Designing a minibinder against a Kurthia thiamine monophosphate synthase/TENI family protein

A histidine on a surface loop marked one edge of the binding site on this target, a thiamine monophosphate synthase/TENI family protein from Kurthia. Beside it, a helix exposed isoleucine and methionine near acidic side chains. The starting binder, 63 residues long, laid two helices against this surface. All structures and effects were computed, and none was measured by experiment.

Target sequence: MKIHVLSDGKQTNEQFVKRVMHAETEIDALHFREYERTAKELYQLIDQCLQAGFPLHKMIVHDRLDVAHAHQIQTVQVGYRSLPIPVIRVRFSEFSIIESVHSIEELHKSEADQCMLSPIFHTSCKKDAIPLAADILQTAKRPYIALGGITPHNVHLVKSERIAIRSGFWEAENGCDILKIYREMRENYEEL

Starting binder: MRRRKLTRAEKRDMLKVIAIKAKMFRKTVREEGKNSSKAKALFKLIVEEAAEVLFGDDDDDDN

Backbone model:
């Protein structure tokens, strides 16, 4: 199982760097989802992570193609606020693209290299969002990164080999241990 | 969120998940000690899920 961690937009640079460096071995991909930061502020955060030794190849930037380009980050995520994928492919051909999608229909139509499908479970941060039904998720015909309401209590129900976690990582007392628990819950459930 | 009534099948699955966490907890205590951060995290998760199965009757939906 591959674990993606999304930033929560609430950390200082020092807090962010300390936490992700402590859990680095358990993080398969780190998403810089920092919409409240300026380009300069986001560039500085990523630079501090690089200076601390966080691997460049694990980094993913949401929406800010300019910052991703400046740090030579290969992977970006796009959503409703982002440039259209065809425009990105013509003007920024270096990127691998992850698209945020919210239905199986969108998953199948996406021109992105990968898709992040949400919400899998209900989340408090988007109370109006309706979780995707398990029987509908079974119809997926391509891989996806599962996002939304995934916890150590329900991760065993997620069929995707790729999960994304946000609040569960940042709110845990020990981010490294909680990621190990997510991984072990899934593995141990399949053995029963 | 947990506003709808749990089905019998959902409660059985939650009890199975509690049992898995208990096995993980016992192993972690043997290998790292009962005061390790991982053992404490597992214990907290066991208690949270057990409370939801036994006492969770919450229809409220908070932000």
């Amino acid at each position: 199982m591959k674990i993606h961690v999304l930033s929560d937009g609430k950390q200082t640079n020092e807090q962010f760097v300390k936490r992700v460096m402590h859990a680095e071995t358990e993080i398969d991909a780190l998403h810089f989802r920092e919409y409240e930061r300026t380009a300069k502020e986001l560039y500085q955060l990523i630079d501090q992570c690089l200076q601390a030794g966080f691997p460049l190849h694990k980094m993913i930037v949401h929406d800010r193609l300019d910052v991703a380009h400046a740090h030579q980050i290969q992977t970006v995520q796009v959503g409703y606020r982002s440039l259209p994928i065809p425009v990105i492919r013509v003007r920024f051909s270096e990127f691998s693209i992850i698209e945020s999608v919210h239905s199986i229909e969108e998953l199948h139509k996406s021109e992105a290299d990968q898709c992040m499908l949400s919400p899998i479970f209900h989340t408090s941060c988007k109370k109006d969002a309706i979780p995707l039904a398990a029987d509908i998720l079974q119809t997926a015909k391509r891989p996806y990164i599962a996002l939304g309401g995934i916890t150590p209590h329900n991760v065993h129900l997620v069929k995707s080999e790729r999960i994304a976690i946000r609040s569960g990582f940042w709110e845990a007392e020990n981010g490294c241990d909680i990621l190990k628990i997510y991984r072990e819950m899934r593995e141990n459930y399949e053995e029963l | 969120m947990r506003r709808r009534k749990l089905t019998r099948a959902e409660k059985r699955d939650m009890l199975k998940v509690i049992a898995i966490k208990a096995k993980m907890f016992r192993k972690t205590v043997r290998e790292e000690g009962k005061n390790s951060s991982k053992a404490k995290a597992l214990f907290k998760l066991i208690v949270e899920e057990a409370a939801e199965v036994l006492f969770g009757d919450d229809d409220d939906d908070d932000n």

Each variant was built on, and compared with, the best design so far, called the template. Mutations were always in the binder, and every residue numbered above 63 belongs to the target.

1. D13N, S37T and D61Y came first. Binder Asp13 had hydrogen-bonded to target His156 and Tyr189, and Ser37 to Asn174 and Asp177; loop residue Asp61 had no stable contact. The predicted hold on the target was looser, and the template stayed. No reliable pose emerged. Removing the charge at 13 or adding a methyl at 37 may have disturbed those bonds.

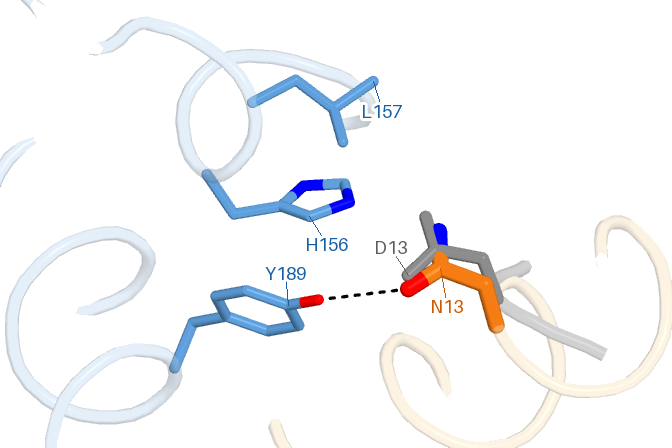
D13N near target His156, Leu157 and Tyr189, with the old side chain gray, the new one orange and the target's residues blue. Each close-up shows one of several predicted models, with close polar atoms joined by dashes; the text counts only contacts that most of the models share.

2. V17L, K38G and N63I were combined. Val17, in the first helix, had rested against target His156 and Met185. Lys38, in the second, had contacted Asp177 and Ile181 and formed a salt bridge with Glu184; Asn63 was free. The predicted outcome was a large loss. The binder could not be placed confidently. Leucine may have crowded position 17, while glycine removes a side chain and tends to destabilize helices.

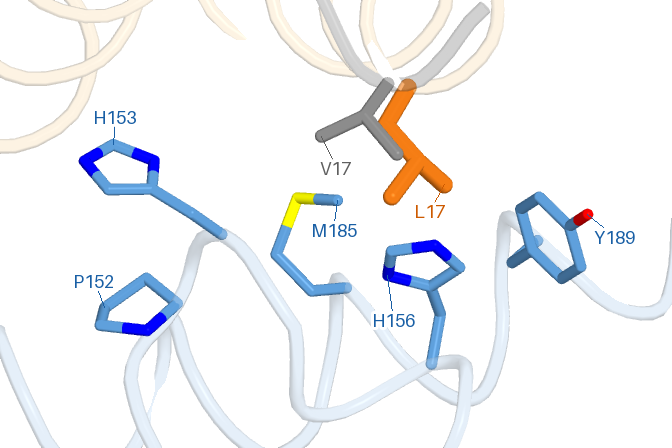
V17L, overlaid on the template's pose, near target Pro152, His153, His156, Met185 and Tyr189.

3. K38L, L42I and N63S changed Lys38 again, along with Leu42, which had touched target Ile181, and the free terminal residue. They left predicted affinity about as it was, so the template stayed. In a shifted pose, Leu38 kept the backbone hydrogen bond to Asp177 and touched Lys180 and Ile181, while Ile42 still met Ile181. Nonpolar contact perhaps offset the lost Glu184 salt bridge.

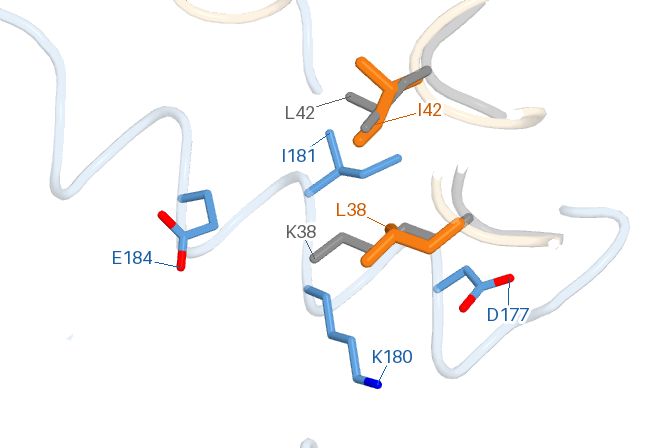
K38L and L42I near target Asp177, Lys180, Ile181 and Glu184.

4. K16F, V17W and D61E altered Lys16, which had lain against target Tyr189 and Leu192, its neighbor Val17, and the free Asp61. The modelled hold was much looser. No trustworthy pose was found. As with the earlier leucine, a larger side chain at 17 may not have fitted beside Met185, though neither was tested alone.

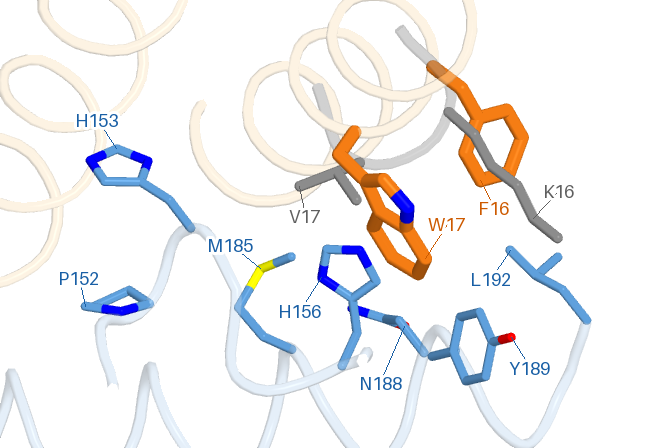
V17W and K16F near target Pro152, His153, His156, Met185, Asn188, Tyr189 and Leu192.

5. M1Y, L45F and E48P replaced the free Met1 and two second-helix residues. Leu45 had sat among target Pro152, His153 and Ile181, and Glu48 had hydrogen-bonded to His153. Against the template, the computed outcome was a loss. Phe45 touched Pro152 and Ile178 but left His153 and Ile181, Pro48 made no lasting contact, and binder Lys21 lost its bond to the Pro152 backbone. The ring probably fitted poorly, and proline may have distorted the helix.

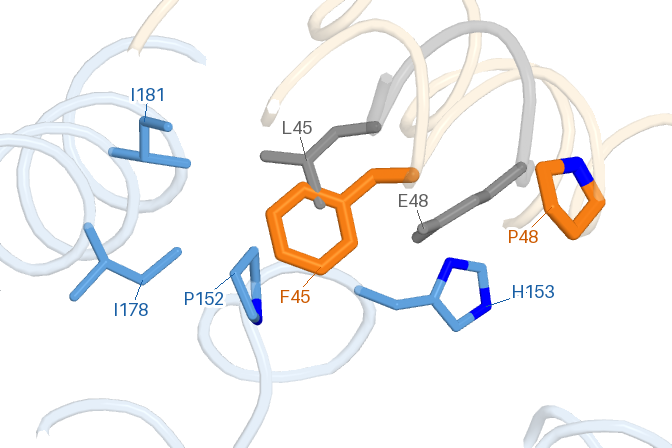
L45F and E48P near target Pro152, His153, Ile178 and Ile181.

6. K16R, K23R and K40R turned three helical lysines into arginines. Only Lys16 had touched the target steadily, at Tyr189 and Leu192. Predicted affinity improved, and this variant became the template. Arg16 kept Tyr189, Arg23 grazed Leu192, and Arg40 formed a salt bridge with Glu173. Arginine's longer reach toward that acidic loop residue plausibly helped, although no mutation was isolated.

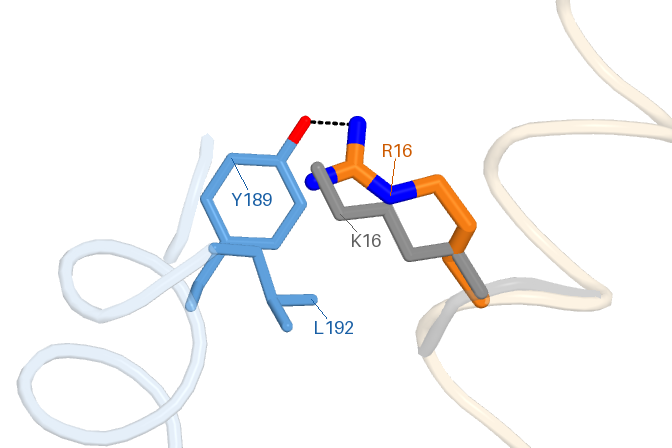
K16R near target Tyr189 and Leu192.

7. M1S, R16L and K38R changed the free Met1, Arg16 beside target Tyr189, and Lys38, which had spanned Asp177, Ile181 and Glu184. The predicted hold was looser, and the template stayed. Leu16 touched Tyr189 and Leu192. Arg38 kept the backbone bond and salt bridge but no longer nestled against Asp177 and Ile181, so lost packing may have been the cost.

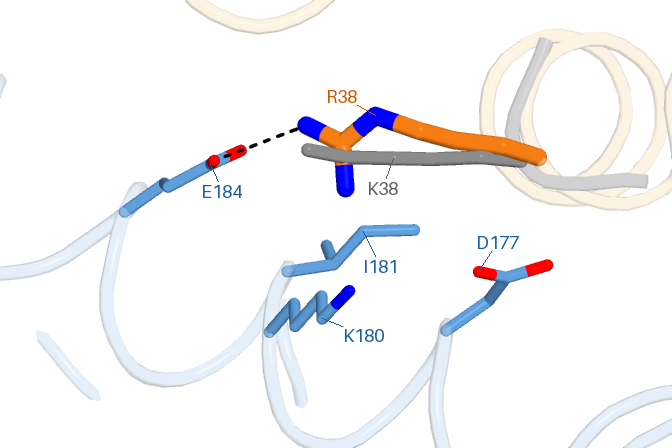
K38R near target Asp177, Lys180, Ile181 and Glu184.

8. I20F, L42T and E52D came next. Ile20, in the first helix, had fitted among target Met185, Asn188, Tyr189 and Leu192; Leu42 had touched Ile181, and Glu52 had touched Lys127. The predicted outcome was a heavy loss. The model settled on no dependable pose. Phenylalanine may have been too bulky at 20, and threonine too small and polar to cover Ile181.

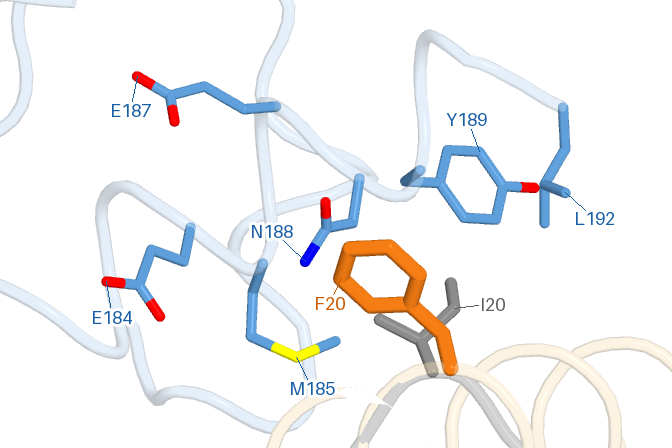
I20F, overlaid on the template's pose, near target Glu184, Met185, Glu187, Asn188, Tyr189 and Leu192.

9. E10Y, L45H and E49V replaced Glu10, which had no stable contact, Leu45 between target Pro152, His153 and Ile181, and Glu49, which had hydrogen-bonded to His153. They greatly weakened predicted affinity. The binder's position was uncertain. Histidine at 45 brought a polar ring to a largely nonpolar spot, and valine could not keep the hydrogen bond; either might have mattered.

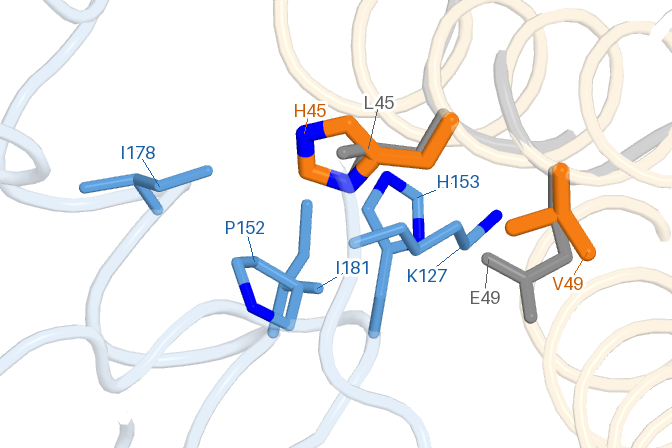
L45H and E49V, overlaid on the template's pose, near target Lys127, Pro152, His153, Ile178 and Ile181.

10. R40E, L45I and E48K reversed the charges of Arg40, partner of target Glu173, and Glu48, partner of His153, and moved the branch point of Leu45. The computed hold was far looser. No credible pose resulted. Glu40 would be expected to repel Glu173, and isoleucine may have missed the fit that leucine made beside Pro152.

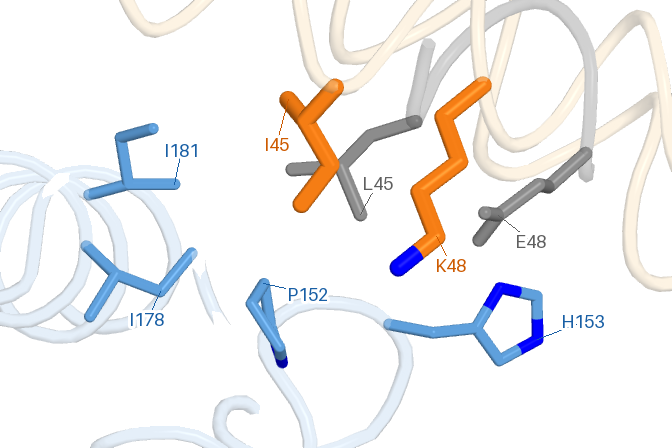
L45I and E48K near target Pro152, His153, Ile178 and Ile181.

11. R2H, E10D and L45V changed loop residue Arg2, which had only brushed target Cys125, the free Glu10, and Leu45 in its niche by His153. The predicted outcome was a large loss. The complex could not be modelled reliably. Since the other two residues had made little contact, the likeliest inference was that valine lacked leucine's reach and shape.

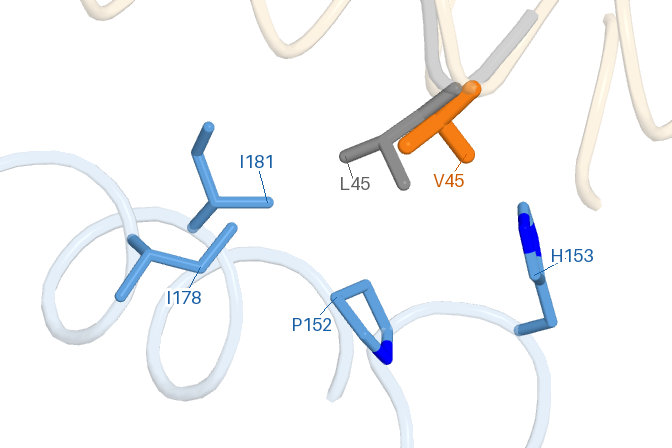
L45V, overlaid on the template's pose, near target Pro152, His153, Ile178 and Ile181.

12. R4D, I20H and L42I altered the free Arg4, Ile20 beside target Met185 and Tyr189, and Leu42 beside Ile181. Predicted affinity weakened sharply. No convincing pose was found. Ile42 had been tolerated in variant 3, so suspicion fell mainly on His20, another ring in place of an aliphatic side chain.

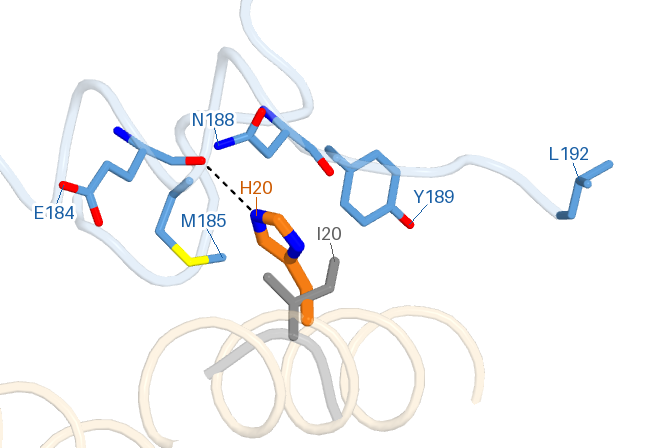
I20H near target Glu184, Met185, Asn188, Tyr189 and Leu192.

13. K21L, N35S and A41Q were combined. Lys21, in the first helix, had touched target Pro152 and Met185 and hydrogen-bonded to His153 and the Pro152 backbone. Loop residue Asn35 was free, and Ala41 had grazed Ile181. The predicted hold was much tighter, and this variant became the template. Leu21 lay against Met185, Gln41 reached Glu173, and Ser35 stayed free. Binder Val17 moved from His156 to His153, and Leu45 gained a backbone hydrogen bond to His153, while Ser37 lost its bond to Asn174 and Glu48 its bond to His153. Leucine may have spared the cost of burying a charge, but the credit could not be divided.

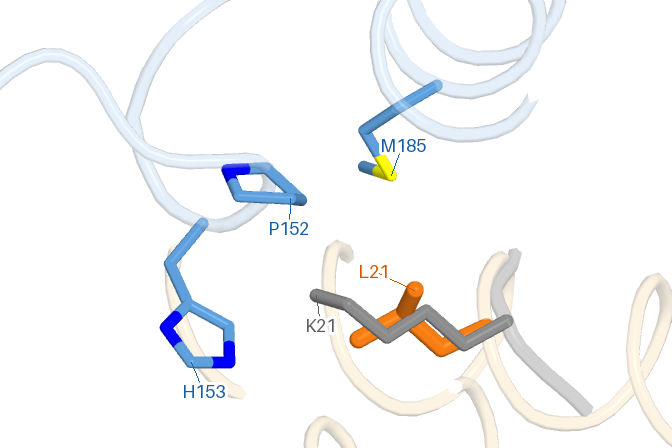
K21L near target Pro152, His153 and Met185.

14. L21I, Q41F and L42I changed the residues touching target Met185, Glu173 and Ile181, respectively. Against the new template, the computed outcome was a large loss. The binder had no well-defined placement. Phenylalanine may have suited the acidic loop poorly, or isoleucine's branching near the backbone may have misfitted at 21.

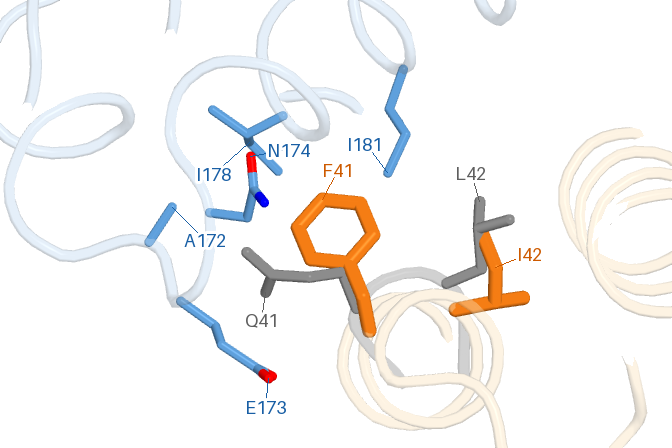
Q41F and L42I, overlaid on the template's pose, near target Ala172, Glu173, Asn174, Ile178 and Ile181.

15. R12I, I20V and K44A replaced two helical residues without stable contacts, Arg12 and Lys44, and shortened Ile20 beside target Met185. Predicted affinity was essentially unchanged, and the template stayed. Val20 still touched Met185, Asn188, Tyr189 and Leu192, and the other two remained free. A smaller aliphatic side chain apparently sufficed there.

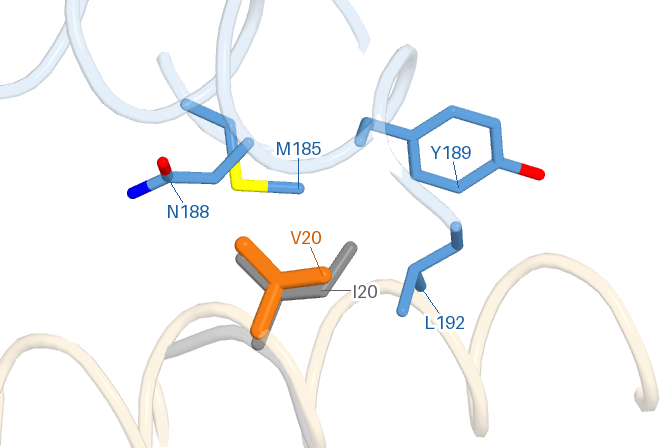
I20V near target Met185, Asn188, Tyr189 and Leu192.

The best design overall was variant 13, carrying K16R, K23R, K40R, K21L, N35S and A41Q. Its interface was confidently modelled, and it was predicted to bind far better than the start.

Final binder: MRRRKLTRAEKRDMLRVIAILARMFRKTVREEGKSSSKARQLFKLIVEEAAEVLFGDDDDDDN

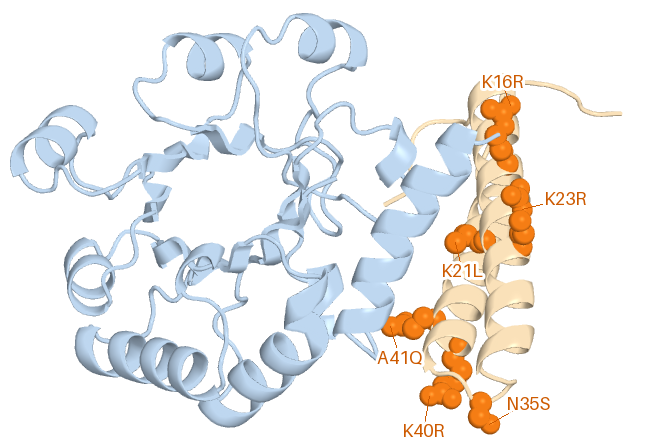
The whole final complex, with the target pale blue, the binder pale orange and the side chains that differ from the start as orange spheres.

The predictions favored an aliphatic core, though every variant combined mutations, so single-position preferences remain inferences. Binder Val17, Ile20 or Val20, Leu21 and Met24 covered target Met185, while leucine or isoleucine at 42 met Ile181. Leu45, between Pro152, His153 and Ile181, appeared especially demanding, since every variant replacing it fared worse.

Around that core, the predictions favored Asp13 facing target His156 and Tyr189, Arg16 along Tyr189, Ser37 by Asp177, Arg40 and Gln41 toward Glu173, and Glu48 and Glu49 beside His153. Position 38 seemed to need a side chain lying against Ile181, as lysine and leucine did. They argued against larger residues at 17, rings at 20 or 41, a small polar residue at 42, glycine or proline in the second helix, and negative charge facing Glu173.